# Substitutions in an antibody Fv directed at a bacterial YdeI/OmpD-associated protein

Target, a bacterial bacteriocin-protection protein (YdeI or OmpD-associated), possibly a single domain: MPADLAGALALDPATAELWRGLTPLGRNEFVCWVEDAKKPETRQRRIRRTEEEMHEGKRRPCCWPGCKHRERTGR

Starting Fv: VH: QVQLQESGGGLVNLGGSMTLSCVASGFTFSRYRMSWVRQTPEKTLELVAAISASGKDKYYPDTLKGRVTISRDNAKKTLYLQMSSLNFEDTALYYCARFSYFKPAGMYWGQGTTVTVSS VL: DIELTQSPPSLPVSLGDQVSISCRSSQSLEDDYGESDLHWYLQKPGQSPKLVIYKASNRASGVPDRFSGSGSGTDFTLKISRVAAEDLGLYFCSQSLEELTTFGSGTKLEIK

Backbone model:
Amino acid sequence: MPADLAGALALDPATAELWRGLTPLGRNEFVCWVEDAKKPETRQRRIRRTEEEMHEGKRRPCCWPGCKHRERTGR
Amino acid sequence: QVQLQESGGGLVNLGGSMTLSCVASGFTFSRYRMSWVRQTPEKTLELVAAISASGKDKYYPDTLKGRVTISRDNAKKTLYLQMSSLNFEDTALYYCARFSYFKPAGMYWGQGTTVTVSS
Amino acid sequence: DIELTQSPPSLPVSLGDQVSISCRSSQSLEDDYGESDLHWYLQKPGQSPKLVIYKASNRASGVPDRFSGSGSGTDFTLKISRVAAEDLGLYFCSQSLEELTTFGSGTKLEIK
Repeated sequence: MPADLAGALALDPATAELWRGLTPLGRNEFVCWVEDAKKPETRQRRIRRTEEEMHEGKRRPCCWPGCKHRERTGR
Repeated sequence: QVQLQESGGGLVNLGGSMTLSCVASGFTFSRYRMSWVRQTPEKTLELVAAISASGKDKYYPDTLKGRVTISRDNAKKTLYLQMSSLNFEDTALYYCARFSYFKPAGMYWGQGTTVTVSS
Repeated sequence: DIELTQSPPSLPVSLGDQVSISCRSSQSLEDDYGESDLHWYLQKPGQSPKLVIYKASNRASGVPDRFSGSGSGTDFTLKISRVAAEDLGLYFCSQSLEELTTFGSGTKLEIK
């Protein structure tokens, strides 16, 4: 769990609850998606989109092939 | 009780521009992703644009990029579509749609507003 | 984009028939939760589309139990066990796996 994503998720209790409700694989995909960003601007956009899209009901990042080295526990 | 009311359709000239509006009621507008979907005279359904609940993320098919803009005003519970450089293929019935990822997933559709492009 | 291929394009029926409509996706619609992001809509004549089945097999509120959806991954089926007059119209499948929703080409259910 990268510190900037963790900090953003912790700012809003409703967002933190949605995050805890994901499967371990779903959380890992969002973490990997955020970490796959090459530019700081893209990374911050993906952190914001993680929060907003979970509130829209999304449980994984869209159109992303998935993390090749994900942990089953989502850590 | 959920209502989506489109307006702004009509006859437009080839090469012209249009603005469509959709007024929403009966649900918390600011919590839902919204879309414009059009139905051609051949009855084909095509996504025209989609916008996130906050309005910060907008999505367009590659074939429409550059001449389509989706926007929303969450205070007025209104969704907008602007199109320019209209051609005959843009003749369609334009629907406002509320989208949800979960229970029920999918779209809730308005009544539609017809746009006819003429020369 | 994810392409959805519906068949048949037209389905002439008698009332009371059992019918099936097929939707095939160019790529898997299954998510990590084991659900498929495939939905079915009915557009009755003169009306807007209405949700019938969501996530492959779940009936929308108010939809009669003669409607059922099945399938996963790339192949999906909508069944109507005893077609009623109110079931006639244009059926579309749709995917919500990607941000750019796409639709099948439609299947017209009509009287012979």

The site is a highly charged surface centred on a helix spanning Arg45 to Glu56 and the following loop, Gly57 to Pro61. Binder residues are marked HC (heavy chain) or LC (light chain), and unmarked residues belong to the target. Numbering is sequential along each chain. All structures and binding effects here are computed, not measured.

## Step 1: HC Tyr101Trp

This substitution enlarges an aromatic residue in CDR-H3, whose contacts are unknown because the starting Fv cannot be placed reliably on the target. Predicted binding is about the same. The variant's placement is also uncertain, and the starting Fv remains the working design.

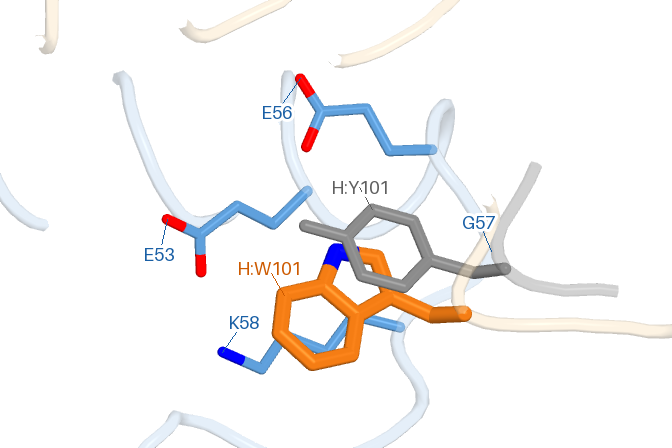
HC Tyr101Trp, with the old side chain gray, the new one orange, and target Glu53, Glu56, Gly57 and Lys58 blue. Dashes in these pictures mark polar contacts in a single prediction; the text counts only contacts that most of the models share.

## Step 2: HC Ser52Arg and HC Lys56Tyr

Both positions lie in CDR-H2, with no contacts yet defined. The variant is predicted to bind more tightly and becomes the working design. In the resulting complex, HC Arg52 forms a salt bridge with Glu56 and rests against Arg49, despite the positive charges of Arg49 and Lys58. HC Tyr56 lies against Arg48. An aromatic ring plausibly suits that arginine better than lysine does, although neither substitution is tested alone.

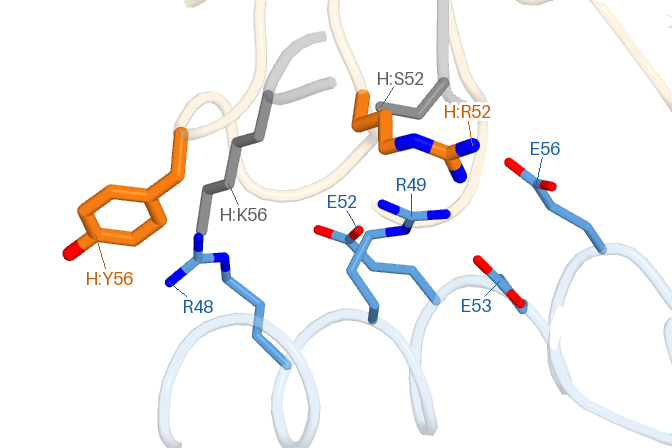
HC Ser52Arg and HC Lys56Tyr with target Arg48, Arg49 and Glu56.

## Step 3: HC Arg33Asn, HC Arg52Gln and HC Asp57Phe

HC Arg33 in CDR-H1 grazes Glu56, the partner of HC Arg52. In CDR-H2, HC Asp57 touches Arg45 and pairs with Arg48, close to Glu52. With all three neutralized, the Fv is predicted to bind far more weakly. No dependable complex emerges, possibly because two salt bridges are removed together.

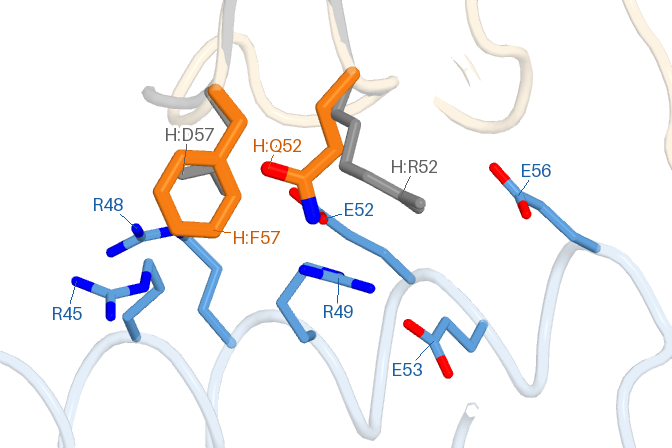
HC Asp57Phe and HC Arg52Gln overlaid on the earlier pose, with target Arg45, Arg48, Arg49 and Glu56.

## Step 4: HC Ser54Trp

HC Ser54 in CDR-H2 hydrogen-bonds to Glu52 through both backbone and side chain. The substitution leaves predicted binding essentially unchanged and is not kept. Tryptophan retains the backbone bond and covers Arg48, Glu51 and Glu52, but the salt bridges from HC Arg52 to Glu56 and LC Asp32 to Arg70 disappear. Gains and losses may cancel.

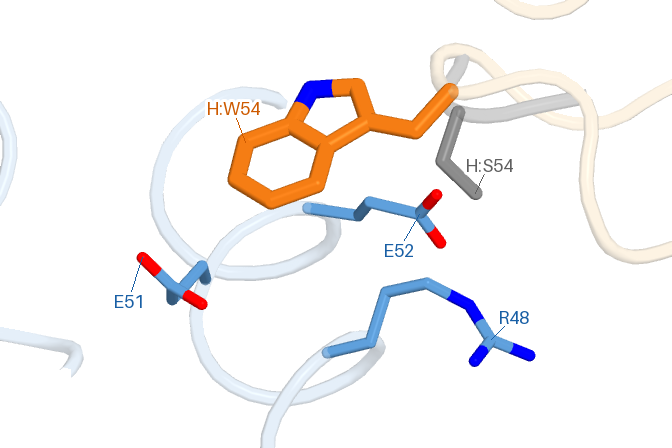
HC Ser54Trp with target Arg48, Glu51 and Glu52.

## Step 5: HC Ala53Val and LC Glu99His

HC Ala53 in CDR-H2 sits against Glu52, while LC Glu99 in CDR-L3 just reaches Arg49. This variant is predicted to bind more weakly, and its position becomes uncertain. Crowding by the branched valine or loss of an acid near Arg49 could be responsible.

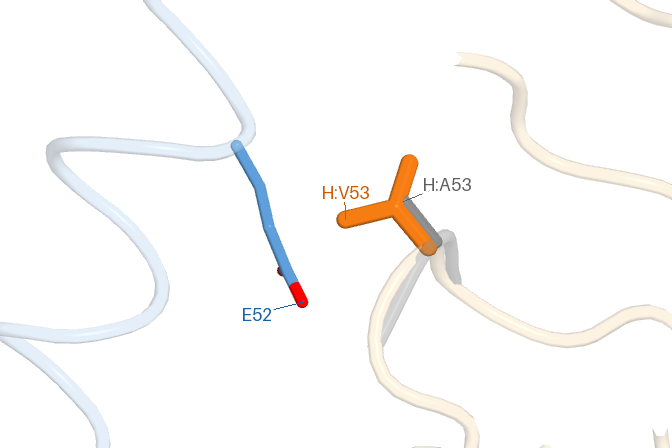
HC Ala53Val overlaid on the earlier pose, with target Glu52.

## Step 6: HC Arg31Leu, HC Tyr101Trp and LC Asp32Asn

HC Arg31 in CDR-H1 pairs with Asp12 and Glu51 and touches His55. HC Tyr101 contacts Glu56 and Lys58, and LC Asp32 in CDR-L1 bonds to Arg60 and Arg70. Predicted binding stays level, so the working design stands.

The Fv shifts, with leucine touching the arginine's former partners and tryptophan lying along His55 to Gly57, hydrogen-bonded to the Glu56 backbone. LC Asn32 disengages and several CDR-H2 contacts go, perhaps offsetting new CDR-H1 contacts.

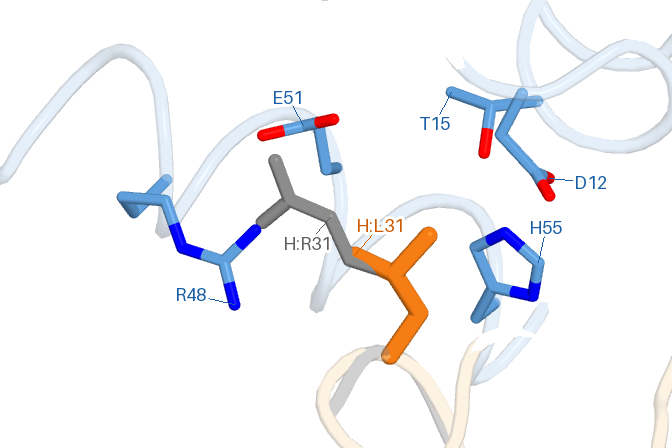
HC Arg31Leu, the old binder overlaid on the new pose, with target Asp12, Glu51 and His55.

## Step 7: HC Arg33Asp, HC Arg52Tyr and LC Asp32Glu

Both arginines face Glu56, and LC Asp32 pairs with Arg70. The altered Fv is predicted to bind much more weakly and cannot be positioned reliably. Replacing two positive charges near Glu56 with an acid and a neutral ring probably turns attraction into repulsion.

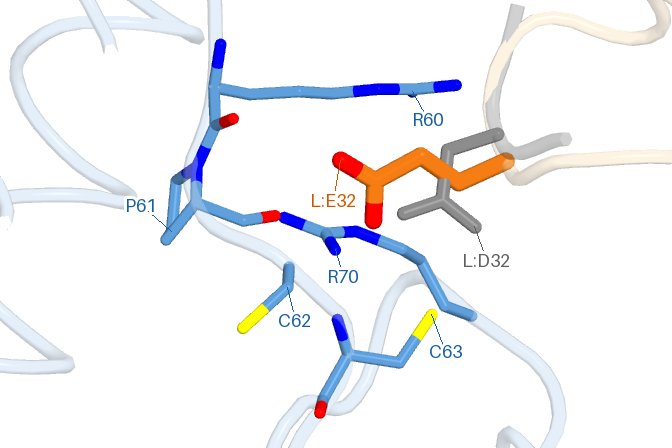
LC Asp32Glu overlaid on the earlier pose, with target Arg60, Pro61 and Arg70.

## Step 8: HC Arg31Tyr, HC Arg33Tyr and HC Ser54Asn

Between them, the original residues reach the acids Asp12, Glu51, Glu52 and Glu56. The combination is predicted to bind far more weakly. No clear binding geometry remains; one possible cause is that tyrosines cannot replace the arginines' charge.

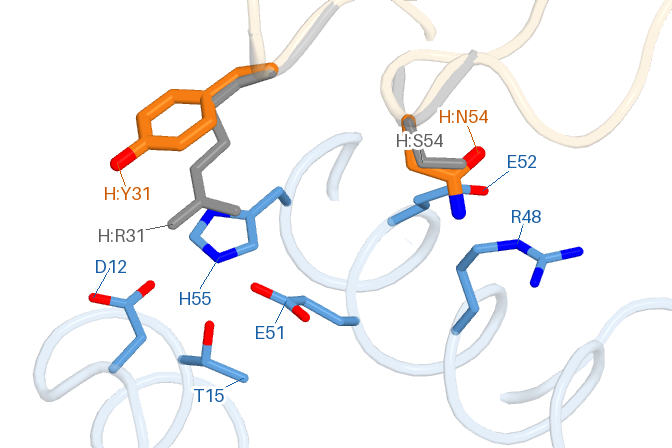
HC Arg31Tyr and HC Ser54Asn overlaid on the earlier pose, with target Asp12, Glu51, Glu52 and His55.

## Step 9: HC Tyr32Ala

HC Tyr32 in CDR-H1 has no consistent target contact. With alanine there, the Fv is predicted to bind far more tightly, and the substitution is carried forward.

Alanine also stays clear of the target, but other positions engage. HC Arg33 settles against Glu56, HC Asp57 pairs with Arg49, and HC Tyr101 gains a backbone-to-backbone hydrogen bond with Glu56. Contacts from HC Asp57 to Arg45 and LC Tyr33 to Lys58 are lost. Removing the ring may let the surrounding loops seat better.

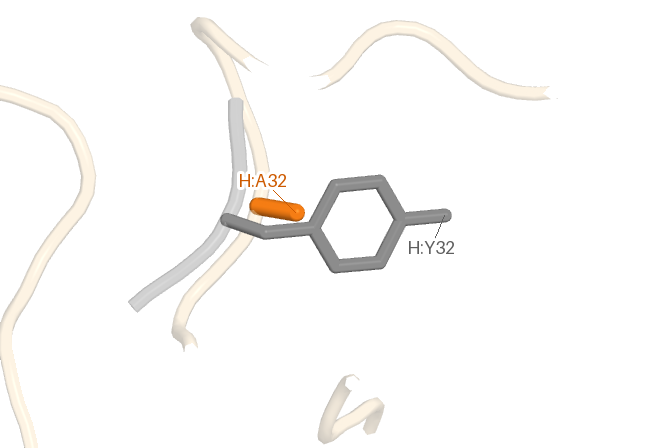
HC Tyr32Ala, with no target residue near enough to draw.

## Step 10: HC Arg52Lys and HC Tyr59Lys

HC Arg52 now touches Arg49 and Glu52 while pairing with Glu56, and HC Tyr59 in CDR-H2 brushes Arg49. The double lysine variant is predicted to bind more weakly. HC Lys52 reproduces the arginine's contacts, but HC Lys59 makes none consistently and HC Asp57 loses its bridge to Arg49. Extra positive charge near Arg49 may be unfavorable.

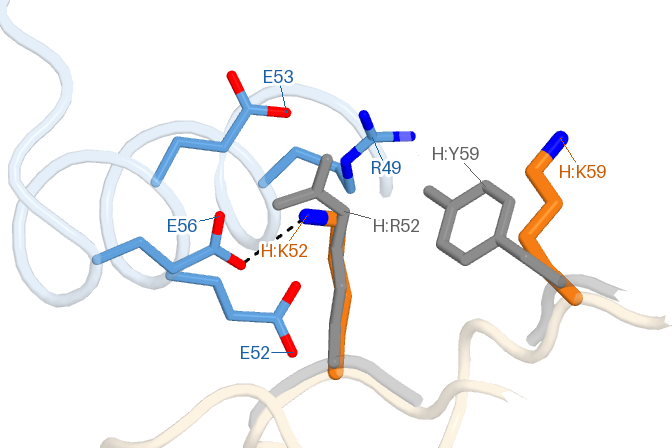
HC Arg52Lys and HC Tyr59Lys with target Arg49, Glu52 and Glu56.

## Step 11: HC Arg31Gln and HC Arg52Leu

These arginines form salt bridges with Asp12 and Glu56, respectively. Without them, the Fv is predicted to bind far more weakly. The complex is poorly defined, consistent with the loss of charged anchors, although their separate contributions are unknown.

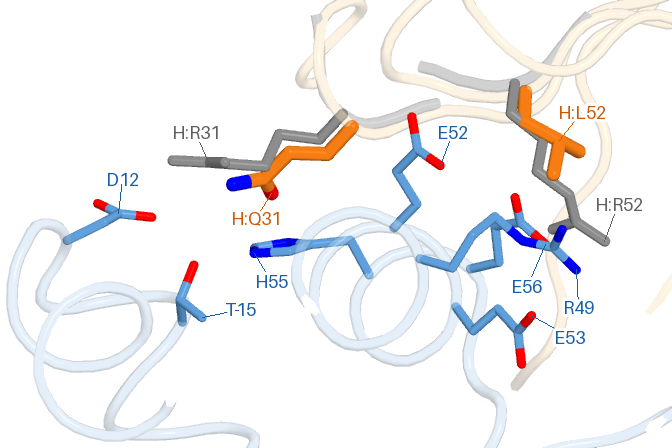
HC Arg31Gln and HC Arg52Leu overlaid on the earlier pose, with target Asp12, Arg49, His55 and Glu56.

## Step 12: HC Arg31Ser, HC Tyr56Trp and HC Tyr101Trp

HC Arg31 contacts Asp12 and His55, HC Tyr56 meets Arg48, and HC Tyr101 spans Glu56 to Lys58. The variant is predicted to bind much more weakly. Both tryptophans preserve the tyrosines' contacts, but serine loses the Asp12 bridge and HC Phe102 leaves His55 and Glu56. Either loss could contribute.

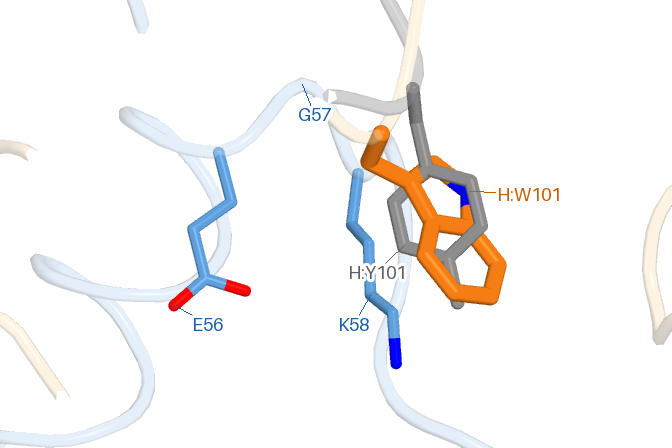
HC Tyr101Trp with target Glu56, Gly57 and Lys58.

## Step 13: HC Arg52Ser, HC Tyr56Lys and HC Tyr101Lys

Two substitutions restore the starting residues opposite Glu56 and Arg48, and the third replaces the ring beside Lys58. This Fv is predicted to bind far more weakly and has no reliable placement. Likely causes include the missing Glu56 bridge and lysines facing basic target residues.

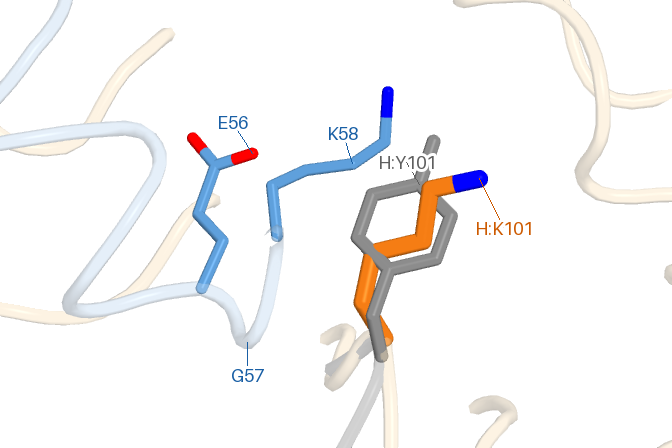
HC Tyr101Lys overlaid on the earlier pose, with target Glu56, Gly57 and Lys58.

## Step 14: HC Met107Phe, LC Tyr33Lys and LC Glu98His

LC Tyr33 in CDR-L1 lies against Arg59 and Arg60 and hydrogen-bonds to their backbones. HC Met107 in CDR-H3 and LC Glu98 in CDR-L3 make no lasting target contact. Predicted to bind more tightly, the variant becomes the working design.

HC Phe107 and LC His98 likewise lack steady contacts, while LC Lys33 gives up the tyrosine's bonds and sits near the like-charged Arg59. LC Asp32 also approaches Glu29. These contacts do not explain the gain.

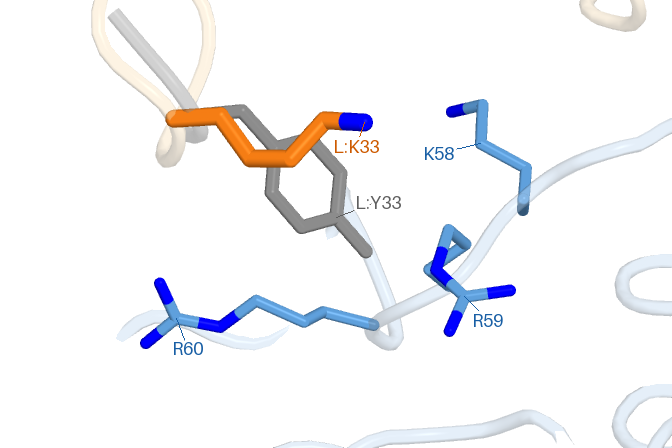
LC Tyr33Lys with target Lys58, Arg59 and Arg60.

## Step 15: HC Ser100Glu

HC Ser100 in CDR-H3 only skims Glu56. With glutamate, the Fv is predicted to bind far more weakly. The new side chain grazes Glu56 and Gly57, and HC Phe102 loses contact with Leu18 and Glu56. Added bulk may disturb the loop, and the charge may repel Glu56.

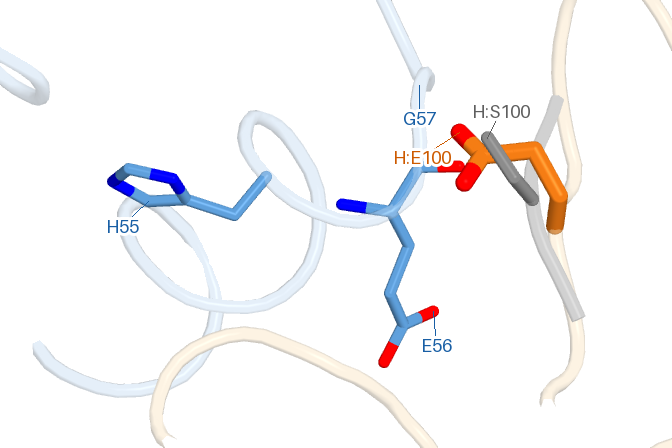
HC Ser100Glu with target His55, Glu56 and Gly57.

## Step 16: HC Arg31Ser and HC Ser100Phe

HC Arg31 now pairs with Asp12 and Glu51, hydrogen-bonds to Thr15 and touches His55, while HC Ser100 borders Glu56. The variant is predicted to bind much more weakly. HC Ser31 keeps only His55, and HC Phe100 adds no contact. HC Phe102 loses Glu56, and LC Asp32 loses its hydrogen bond to Arg60. Both missing polar contacts and CDR-H3 crowding are plausible causes.

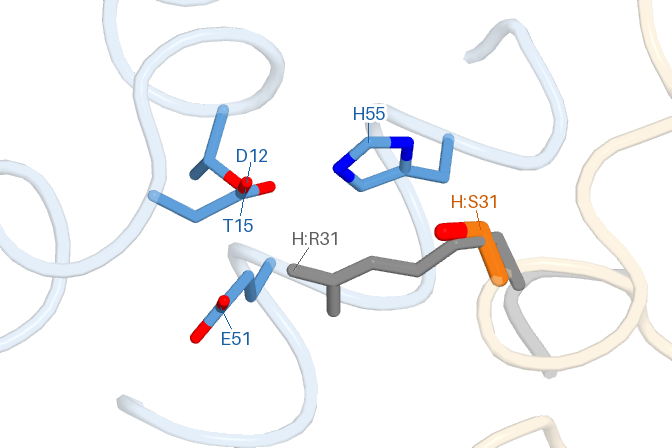
HC Arg31Ser with target Asp12, Thr15, Glu51 and His55.

## Step 17: HC Tyr101Ile

HC Tyr101 covers Glu56 to Lys58 and bonds backbone-to-backbone with Glu56. The isoleucine variant is predicted to bind far more weakly. The Fv shifts, leaving isoleucine against His55 to Gly57 without the backbone bond, and LC Asp32 loses its hydrogen bond to Arg60. A branched side chain probably fits this turn less well than a flat ring.

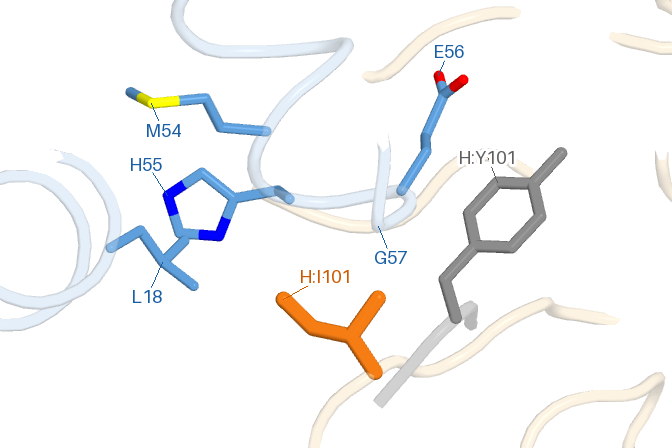
HC Tyr101Ile, the old binder overlaid on the new pose, with target His55, Glu56 and Gly57.

## The final design and what the target favors

The best design comes from step 14 and is predicted to bind far more tightly than the start, with a confidently modelled interface. It carries HC Tyr32Ala, HC Ser52Arg, HC Lys56Tyr, HC Met107Phe, LC Tyr33Lys and LC Glu98His.

Final Fv: VH: QVQLQESGGGLVNLGGSMTLSCVASGFTFSRARMSWVRQTPEKTLELVAAIRASGYDKYYPDTLKGRVTISRDNAKKTLYLQMSSLNFEDTALYYCARFSYFKPAGFYWGQGTTVTVSS VL: DIELTQSPPSLPVSLGDQVSISCRSSQSLEDDKGESDLHWYLQKPGQSPKLVIYKASNRASGVPDRFSGSGSGTDFTLKISRVAAEDLGLYFCSQSLHELTTFGSGTKLEIK

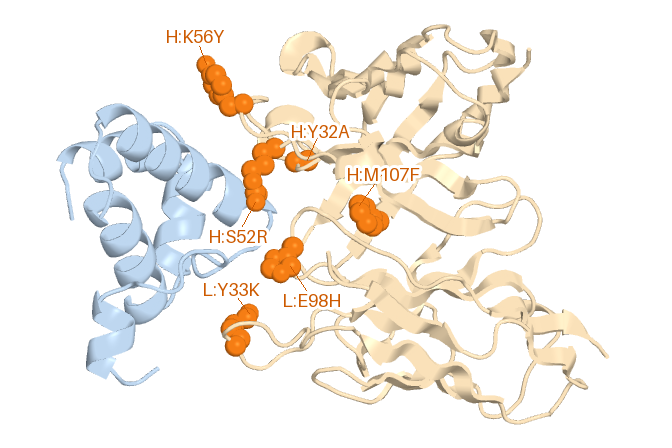
The final complex, with the target pale blue, the binder pale orange and substituted side chains as orange spheres.

The predictions favor matching the target's charges locally. Basic residues meet its acids: HC Arg31 pairs with Asp12 and Glu51, while HC Arg33 and HC Arg52 converge on Glu56. Acidic residues meet its arginines: HC Asp57 pairs with Arg48 and Arg49, LC Glu99 with Arg49, and LC Asp32 with Arg60 and Arg70. These positions change only in combinations, so their individual weights are uncertain.

Aromatic rings supply much of the modelled packing, with HC Tyr56 on Arg48, HC Tyr101 along Glu56 to Lys58, and HC Phe102 against Leu18 and His55 to Gly57. Small residues are favored at HC 32 and HC 100, whereas HC 54 accepts serine or tryptophan beside Glu52. The predictions argue against removing positive charge around Glu56, enlarging HC Ser100, or replacing the ring at HC 101 with a branched aliphatic side chain.